The target is ubiquitin-like protein 5: MIEIVCNDRLGKKVRVKCNPDDTIKDLKKLIAAQTGTKWNKLVLKKWYTIFKNHVQLQDYEIHDGMNLELYYQ

The starting antibody Fv, with heavy (HC) and light (LC) chains each numbered sequentially: VH: EVQLVQSGAEVKKPGSSVKVSCKASGGIFKRYIISWVRQAPGQGLEWMGGIVAIDGTTNYAQKFQGRVTITADESTSTAYMELSSLRSEDTAVYYCARFAGFNDYYFASWGQGTLVTVSS VL: NFMLTQPHSVSESPGKTVTISCTRSSGNIGYYSVYWYQQRPGSAPTTVIYRYNKRPSGVPDRFSGSIDSSSNSASLTISGLKTEDEADYYCQSHDVSAFGLVFGGGTKLTVL

The predicted pose of the binder on its target:
């Protein structure tokens, strides 16, 4: 169980508890549940990496306390 | 410890293409971000582009967009850089380099370099 | 697009301190990480500073990095200069909106 902090362009932080073997799609669904948005409208990135839906969090080395950038399509 | 071993030197004619390989060992290749950096004789370092091995995402410097293709083959743990429409100013040492990780934003591993000479 | 500008060369005596500057042409240097590489003749580069001021394992603490937001620049400082520090030094940064990496032009350090 890890906690991820997602920061949107308006400075709002969304804190999400998840598992390292969850996919990016799984994480987007958790964010969507908290924010009332559609998961498939979300883009998660860090630096120049735009995270793909099918990839597990651990394969992007996403770890506890990490800050991710959150964008809406 | 991650090691990057590149293919050997090449001599090419103008207008042709070159494909340089970069074989990785000592880690989880699918988690690598591999960049290609070149250095003309007596000149500085120039980033060409890179690839995220796990998902195939590529990013190219604008100068090379349309001439460079970067690929990765997870089954052989090898990244490739292909540069087309070669000119004499493409003569350089071509390095592959790996980010330390998605959260460690420096090139922790460098290949030995591959000299590509473009001459008629 | 942006550029990173470094002095072409610097020199200093053993035991002294040298500072190599790296000025970013556009975009706030404080928003993007800055990295420093050392390249000895005939060798691939090695990282000496990452994330402005951090050292990889094995890099001596006489290597330090800093930024100055007012001049939009980063600096590599090498104290207690040794002859083995004679090399080319490159800064590097990125621009998330341009989605690319840029190296500075490089600085030749001579230790006399």
């Amino acid at each position: 169980m890890i906690e991820i902090v997602c920061n949107d362009r308006l400075g709002k932080k969304v804190r999400v508890k998840c598992n390292p073997d969850d996919t990016i799609k799984d994480l987007k669904k958790l964010i969507a549940a908290q924010t009332g948005t559609k998961w498939n409208k979300l883009v998660l990135k860090k630096w120049y990496t735009i995270f793909k839906n099918h990839v597990q969090l651990q394969d992007y080395e996403i770890h506890d306390g990490m800050n991710l950038e959150l964008y809406y399509q | 410890e991650v090691q990057l071993v590149q293919s050997g030197a090449e001599v090419k004619k103008p207008g042709s293409s070159v494909k340089v390989s970069c074989k990785a060992s000592g880690g989880i290749f699918k988690r690598y971000i591999i960049s290609w950096v070149r250095q003309a004789p007596g000149q500085g370092l120039e980033w060409m582009g890179g690839i995220v091995a796990i998902d195939g995402t590529t990013n190219y410097a604008q100068k090379f967009q349309g001439r460079v293709t970067i690929t990765a083959d997870e089954s052989t743990s090898t990244a490739y850089m292909e540069l087309s429409s070669l000119r004499s100013e493409d003569t350089a040492v071509y390095y592959c380099a790996r980010f330390a990780g998605f959260n460690d934003y420096y090139f922790a591993s460098w290949g030995q370099g591959t000299l590509v000479t473009v001459s008629s | 697009n942006f550029m990173l500008t470094q002095p072409h060369s610097v020199s200093e005596s053993p035991g002294k301190t040298v500072t190599i500057s790296c000025t970013r042409s556009s975009g706030n240097i404080g928003y993007y990480s800055v990295y420093w590489y050392q390249q000895r003749p005939g060798s691939a580069p090695t990282t000496v500073i990452y994330r402005y001021n951090k050292r990889p394992s094995g890099v001596p603490d006489r290597f330090s990095g800093s930024i100055d937001s007012s001049s939009n620049s980063a600096s590599l400082t090498i104290s207690g200069l040794k002859t083995e520090d004679e090399a080319d030094y490159y800064c590097q940064s990125h621009d998330v909106s341009a989605f690319g990496l840029v190296f500075g032009g490089g600085t030749k350090l001579t230790v006399l």

All structures and outcomes here were predicted computationally, and none was checked by experiment.

## Mutant 1: HC I54L, LC F99W

HC Ile54, in CDR-H2, rested against target Val55, Asp59 and Tyr60, while LC Phe99, in CDR-L3, grazed target Tyr48. Per the model, HC I54L with LC F99W probably impaired recognition severely, so the starting design stayed. No reliable pose emerged. Either leucine's different branching or tryptophan's bulk may have fitted poorly.

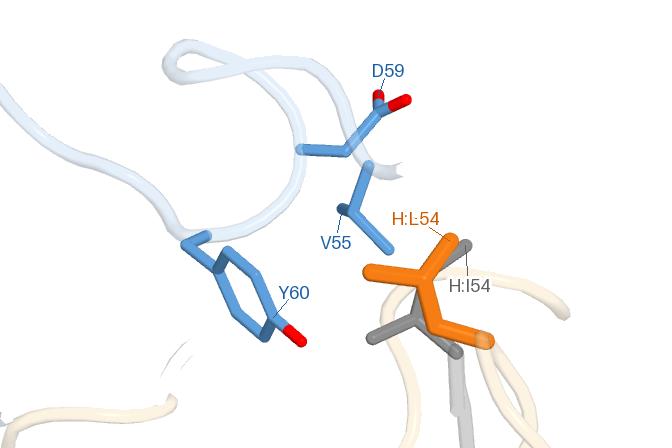
HC I54L, with the old side chain gray, the new one orange, and target Val55, Asp59 and Tyr60 blue. Each close-up shows one of several predicted models, with close polar atoms joined by dashes; a bond that most other predictions lack is treated as absent in the text.

## Mutant 2: HC R31S/T57Q/N59I, LC F99L

HC Arg31, in CDR-H1, formed a salt bridge with target Asp59, and HC Thr57 hydrogen-bonded to target Lys52. HC Asn59 lacked a steady partner, and LC Phe99 brushed target Tyr48. For predicted binding, these swaps were highly detrimental and were dropped. The binder could not be placed confidently. Losing the salt bridge was a plausible cause, though not an isolated one.

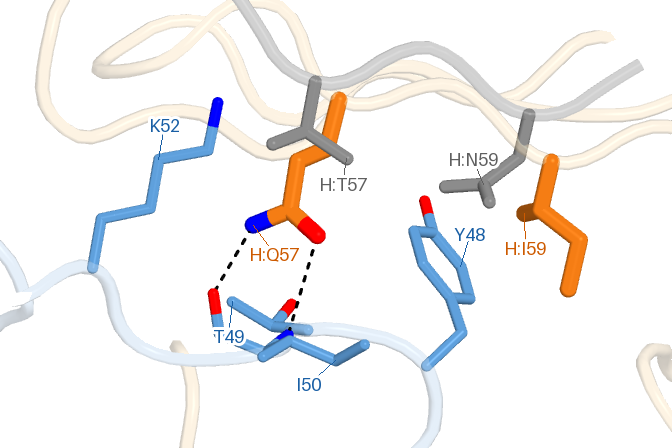
HC T57Q/N59I beside target Tyr48, Thr49, Ile50 and Lys52.

## Mutant 3: HC V52M

HC Val52, in CDR-H2, had no consistent target contact. V52M yielded a binder expected to grip less firmly than the best design so far, and valine stayed. The pose was uncertain, but the longer side chain may have lacked room.

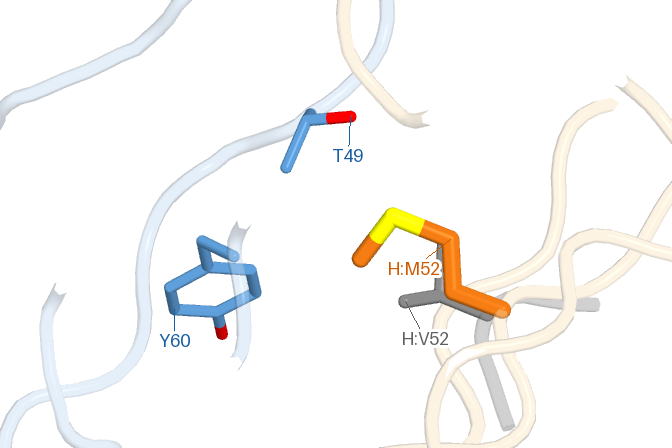
HC V52M near target Thr49 and Tyr60.

## Mutant 4: HC S35M, LC S33G

HC Ser35, in CDR-H1, made no steady contact, and LC Ser33, in CDR-L1, skimmed target Trp47. Per the model, the swaps probably left recognition intact, and neither was kept. HC Met35 reached target Tyr48, but LC Gly33 had no partner and HC Thr57 lost its hydrogen bond to target Lys52. Gains and losses may have cancelled.

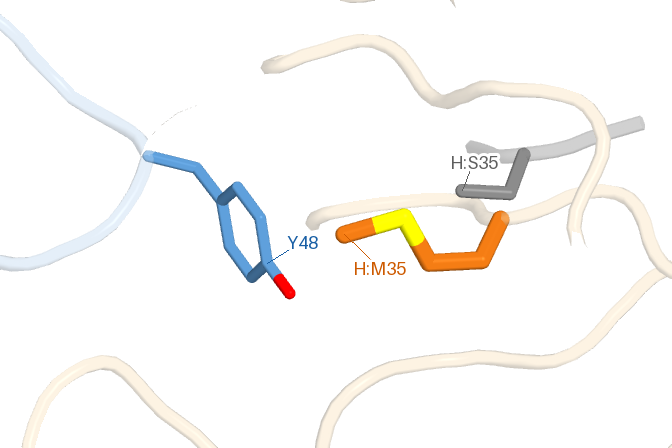
HC S35M with target Tyr48.

## Mutant 5: HC N103D

HC Asn103, in CDR-H3, lightly touched target Lys46, Glu61, His63 and Met66. For predicted binding, N103D was beneficial, giving a new best design so far. The aspartate hydrogen-bonded to target His63 and lay against Met66. Elsewhere, HC Arg31 and Asp55 gained contacts while HC Thr57 and Phe102 lost some. Aspartate resembles asparagine in size, but its negative charge probably better suited the neighboring histidine and lysine.

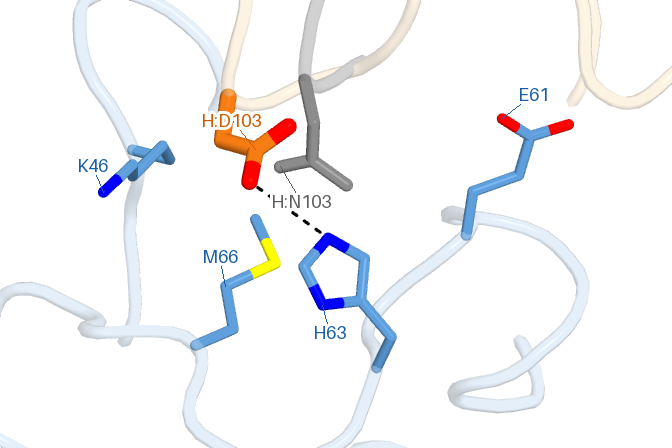
HC N103D among target Lys46, Glu61, His63 and Met66.

## Mutant 6: HC F102H

HC Phe102, in CDR-H3, nestled against target Thr49, Phe51, Tyr60 and Met66. F102H yielded a binder predicted to grip about as firmly as the best design so far, and was not adopted. Histidine retained only target Tyr60, suggesting that this ring contact mattered most.

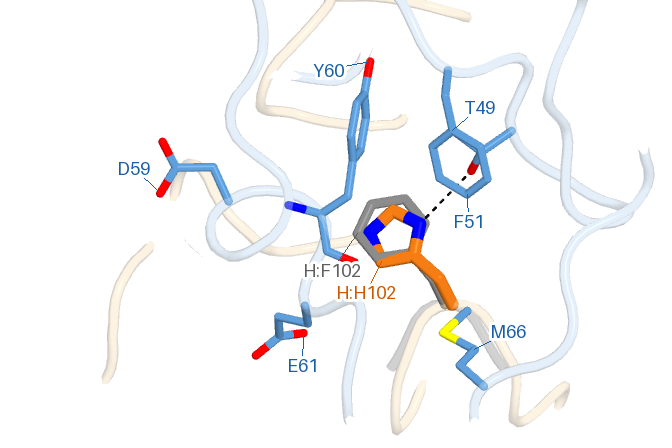
HC F102H with target Thr49, Phe51, Asp59, Tyr60, Glu61 and Met66.

## Mutant 7: HC I54V, LC Y31S

HC Ile54 touched target Val55, Asp59 and Tyr60, whereas LC Tyr31, in CDR-L1, had no steady partner. Per the model, the pair probably enhanced recognition, and both swaps were carried forward. HC Val54 still met target Val55 and Tyr60 but no longer Asp59, and LC Ser31 remained unengaged. Trimming a nonpolar group beside a charged residue may have helped, although neither swap was tested alone.

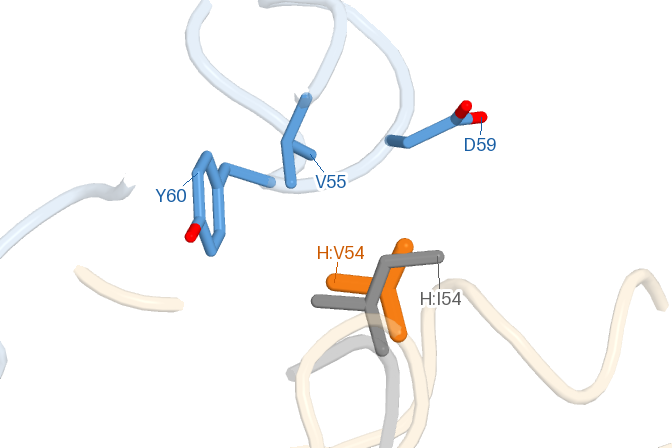
HC I54V beside target Val55, Asp59 and Tyr60.

## Mutant 8: HC D55N

HC Asp55, in CDR-H2, lay against target Lys52 and Tyr60, with a backbone hydrogen bond to the lysine and another hydrogen bond to the tyrosine. For computed binding, D55N was strongly detrimental and was discarded. No dependable pose remained. Since asparagine nearly preserves the shape, the charge probably mattered, both for accepting the tyrosine's hydrogen bond and for complementing the lysine.

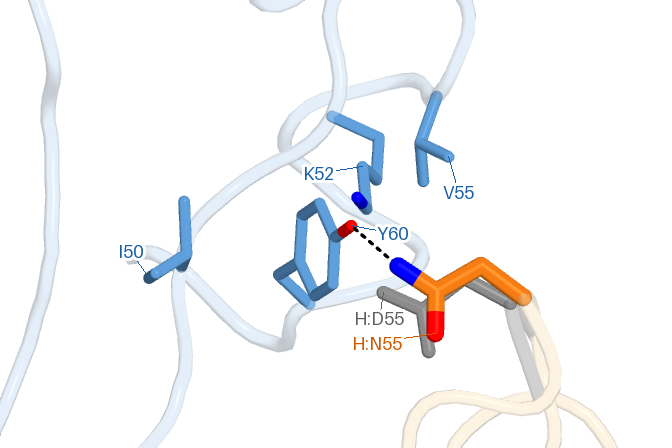
HC D55N near target Ile50, Lys52, Val55 and Tyr60.

## Mutant 9: HC K30N/F102M

HC Lys30, in CDR-H1, formed a salt bridge with target Asp59, and HC Phe102 contacted target Thr49, Phe51 and Tyr60. K30N/F102M gave a weaker predicted grip than the best design so far and was set aside. HC Asn30 only grazed target Asp59, while HC Met102 added target Lys46 and Met66. The wider packing apparently could not offset losing the salt bridge, the aromatic ring, or both.

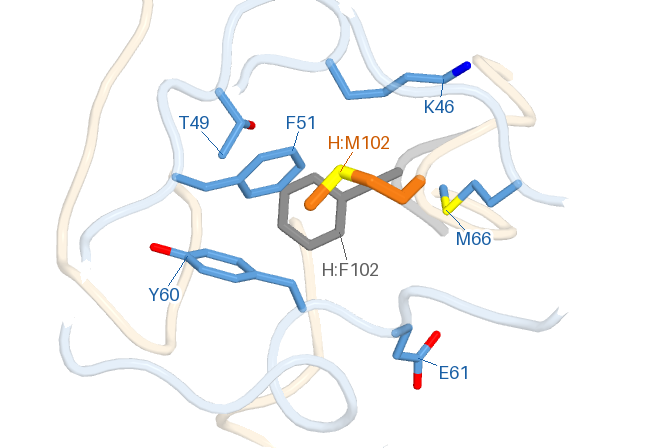
HC F102M among target Lys46, Thr49, Phe51, Tyr60, Glu61 and Met66.

## Mutant 10: HC V52K

By now HC Val52 leaned on target Tyr60. Per the model, V52K probably impaired recognition greatly, so valine remained. The lysine reached target Thr49 and hydrogen-bonded to the backbone of Tyr48, but packing was lost between HC Arg31, Asp55 and Asn59 and target Gln58, Tyr60 and Tyr48, respectively. As with methionine, a long side chain may have crowded its neighbors.

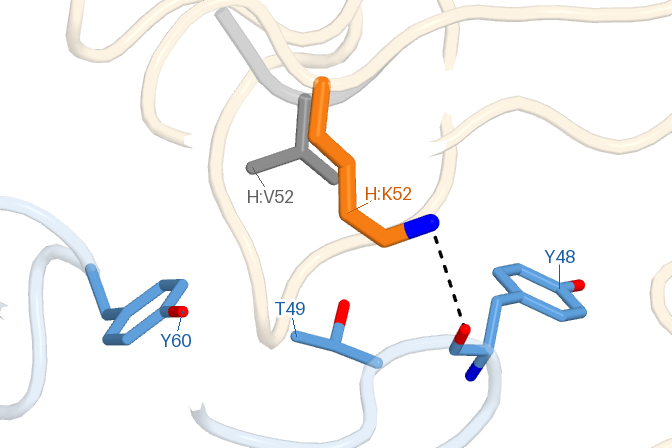
HC V52K with target Tyr48, Thr49 and Tyr60.

## Mutant 11: HC D55W, LC V96L

HC Asp55 held target Lys52 and Tyr60, and LC Val96, in CDR-L3, touched target Trp47. For modelled binding, the swaps were very harmful, and neither survived. The binder shifted, with HC Trp55 against target Lys46, Thr49, Phe51, Tyr60 and Met66. LC Leu96 had no steady contact, and HC Lys30 lost its salt bridge, though HC Arg31 gained one to target Glu61. The bulky tryptophan probably forced a less favorable arrangement.

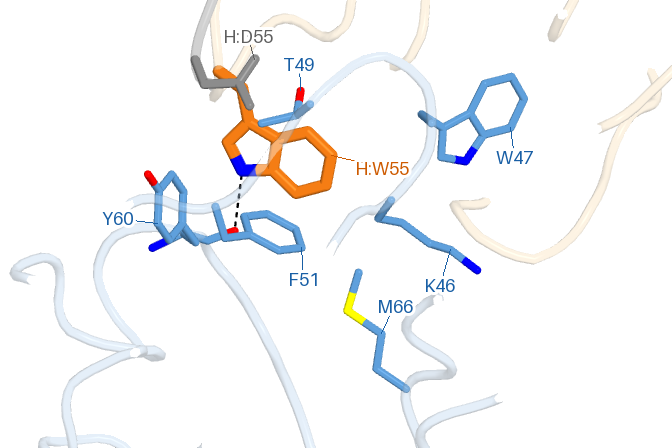
HC D55W, with the old binder overlaid on the new pose, near target Lys46, Trp47, Thr49, Phe51, Tyr60 and Met66.

## Mutant 12: HC D104E, LC V96Y/F99P

HC Asp104, in CDR-H3, had no steady partner, while LC Val96 and Phe99 rested on target Trp47 and Tyr48, respectively. The swaps yielded a binder expected to grip more firmly, which became the best design so far. LC Tyr96 and Pro99 kept the same partners, and HC Glu104 still had none, so the contacts did not explain the gain. Tyrosine may have covered the tryptophan better, or proline may have stiffened the loop.

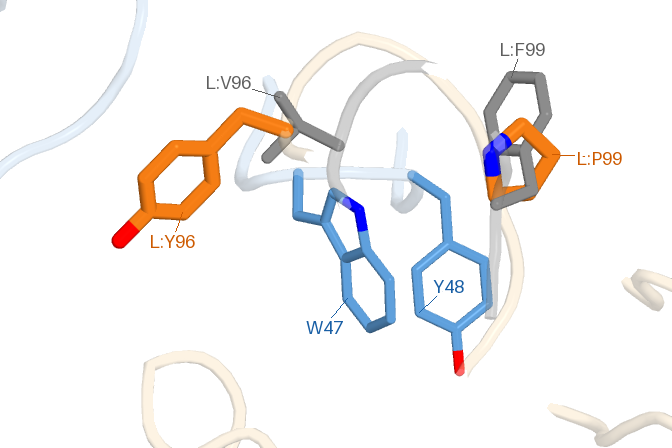
LC V96Y/F99P beside target Trp47 and Tyr48.

## Mutant 13: HC D55A/T57V, LC G100E

HC Asp55 hydrogen-bonded to target Tyr60, HC Thr57 brushed target Lys52, and LC Gly100 grazed target Trp47. Per the model, these swaps probably damaged recognition badly, and they were dropped. HC Ala55 preserved the packing and backbone bond but lost the hydrogen bond to target Tyr60, while the other contacts stayed marginal. This again implicated the missing carboxylate, though the accompanying swaps may have contributed.

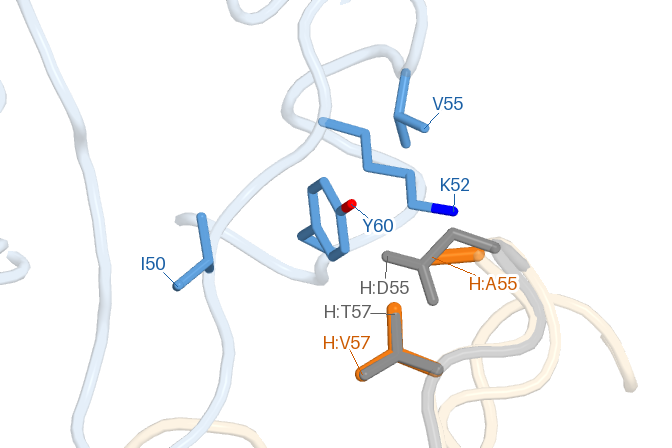
HC D55A/T57V near target Ile50, Lys52, Val55 and Tyr60.

## Mutant 14: LC P99L

LC Pro99 sat against target Tyr48. For predicted binding, P99L was detrimental, and proline stayed. Leucine touched the same tyrosine, and HC Phe102 even gained contact with target Glu61. Proline's advantage therefore probably lay in shaping CDR-L3, since its ring restricts the backbone.

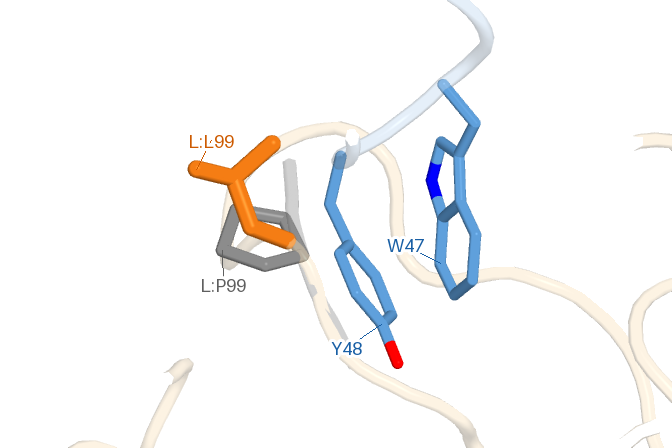
LC P99L with target Trp47 and Tyr48.

## Mutant 15: HC K30R/T57Q/F102H, LC H94Q

HC Lys30 paired with target Asp59, HC Thr57 skimmed target Lys52, HC Phe102 met target Thr49 and Tyr60, and LC His94, in CDR-L3, touched target Trp47. The swaps gave a firmer predicted grip than the best design so far, and all were kept. HC Arg30 preserved the salt bridge, HC His102 met target Tyr60 and Glu61, and LC Gln94 stayed on target Trp47. HC Gln57 reached target Thr49 and hydrogen-bonded to the backbone of Ile50. Glutamine's longer reach may have helped, but its share could not be separated.

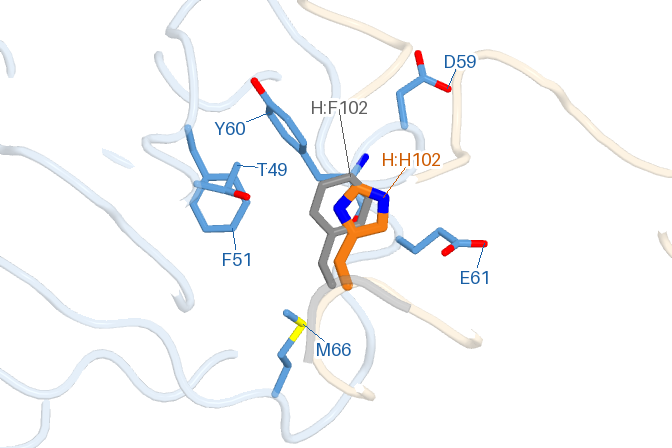
HC F102H among target Thr49, Phe51, Asp59, Tyr60, Glu61 and Met66.

## Mutant 16: HC G50P/H102Y/Y105N

HC Gly50, in CDR-H2, brushed target Tyr48. In CDR-H3, HC His102 contacted target Tyr60 and Glu61, and HC Tyr105 lay on target Trp47. Per the model, the swaps probably left recognition about unchanged, and they were not retained. HC Tyr102 met target Thr49 and Tyr60, and HC Asn105 still touched target Trp47, while neither HC Pro50 nor Asn59 held target Tyr48. Keeping the target's Tyr60 and Trp47 covered may have sufficed.

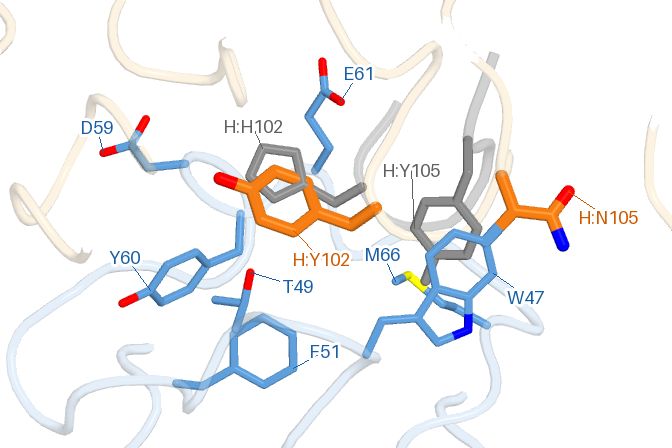
HC H102Y/Y105N with target Trp47, Thr49, Phe51, Asp59, Tyr60, Glu61 and Met66.

## Mutant 17: HC R31Y

HC Arg31 formed a salt bridge with target Asp59, hydrogen-bonded to the backbone of target Gln58 and touched target Glu61. For computed binding, R31Y was severely detrimental and was rejected. Tyrosine kept only packing against target Asp59. The pose shifted, creating salt bridges elsewhere but pulling HC His102 off target Tyr60 and Glu61. A neutral ring probably could not replace arginine on this acidic patch.

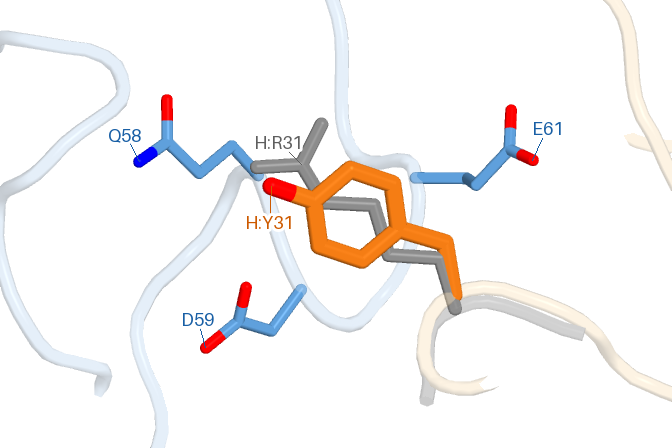
HC R31Y beside target Gln58, Asp59 and Glu61.

## The final design

Mutant 15 was the overall best, with far better predicted binding than the start. It carried HC K30R/I54V/T57Q/F102H/N103D/D104E and LC Y31S/H94Q/V96Y/F99P.

Its sequence: VH: EVQLVQSGAEVKKPGSSVKVSCKASGGIFRRYIISWVRQAPGQGLEWMGGIVAVDGQTNYAQKFQGRVTITADESTSTAYMELSSLRSEDTAVYYCARFAGHDEYYFASWGQGTLVTVSS VL: NFMLTQPHSVSESPGKTVTISCTRSSGNIGSYSVYWYQQRPGSAPTTVIYRYNKRPSGVPDRFSGSIDSSSNSASLTISGLKTEDEADYYCQSQDYSAPGLVFGGGTKLTVL

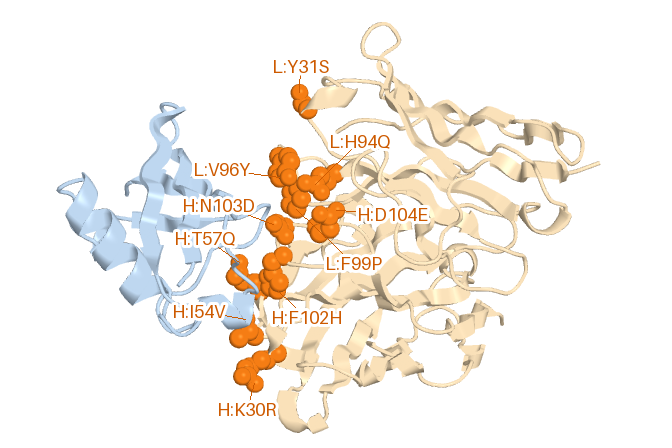
The whole final complex, with the target pale blue, the binder pale orange and side chains that differ from the start as orange spheres.

## What this target wants

The predictions favored matched charges around a snugly packed target Tyr60. They preferred positive residues at HC 30 and 31 facing target Asp59, especially arginine at 31, along with aspartate at HC 55 for target Lys52 and Tyr60, and aspartate at HC 103 for target His63. Single swaps supported the choices at HC 31, 55 and 103.

Against target Tyr60, they favored compact valines at HC 52 and 54 and accepted phenylalanine, histidine or tyrosine at HC 102. Target Tyr48 met HC Asn59, and proline was preferred to leucine nearby at LC 99. Target Trp47 was enclosed by HC Tyr105 and LC Gln94, Tyr96 and Leu101, while HC Gln57 bonded to the target backbone. Support for HC Val54 and Gln57 and LC Gln94 and Tyr96 came only from combined swaps.

The predictions argued against long side chains at HC 52, replacing HC Asp55 and removing the positive charges from CDR-H1, even when the replacement made new contacts of its own.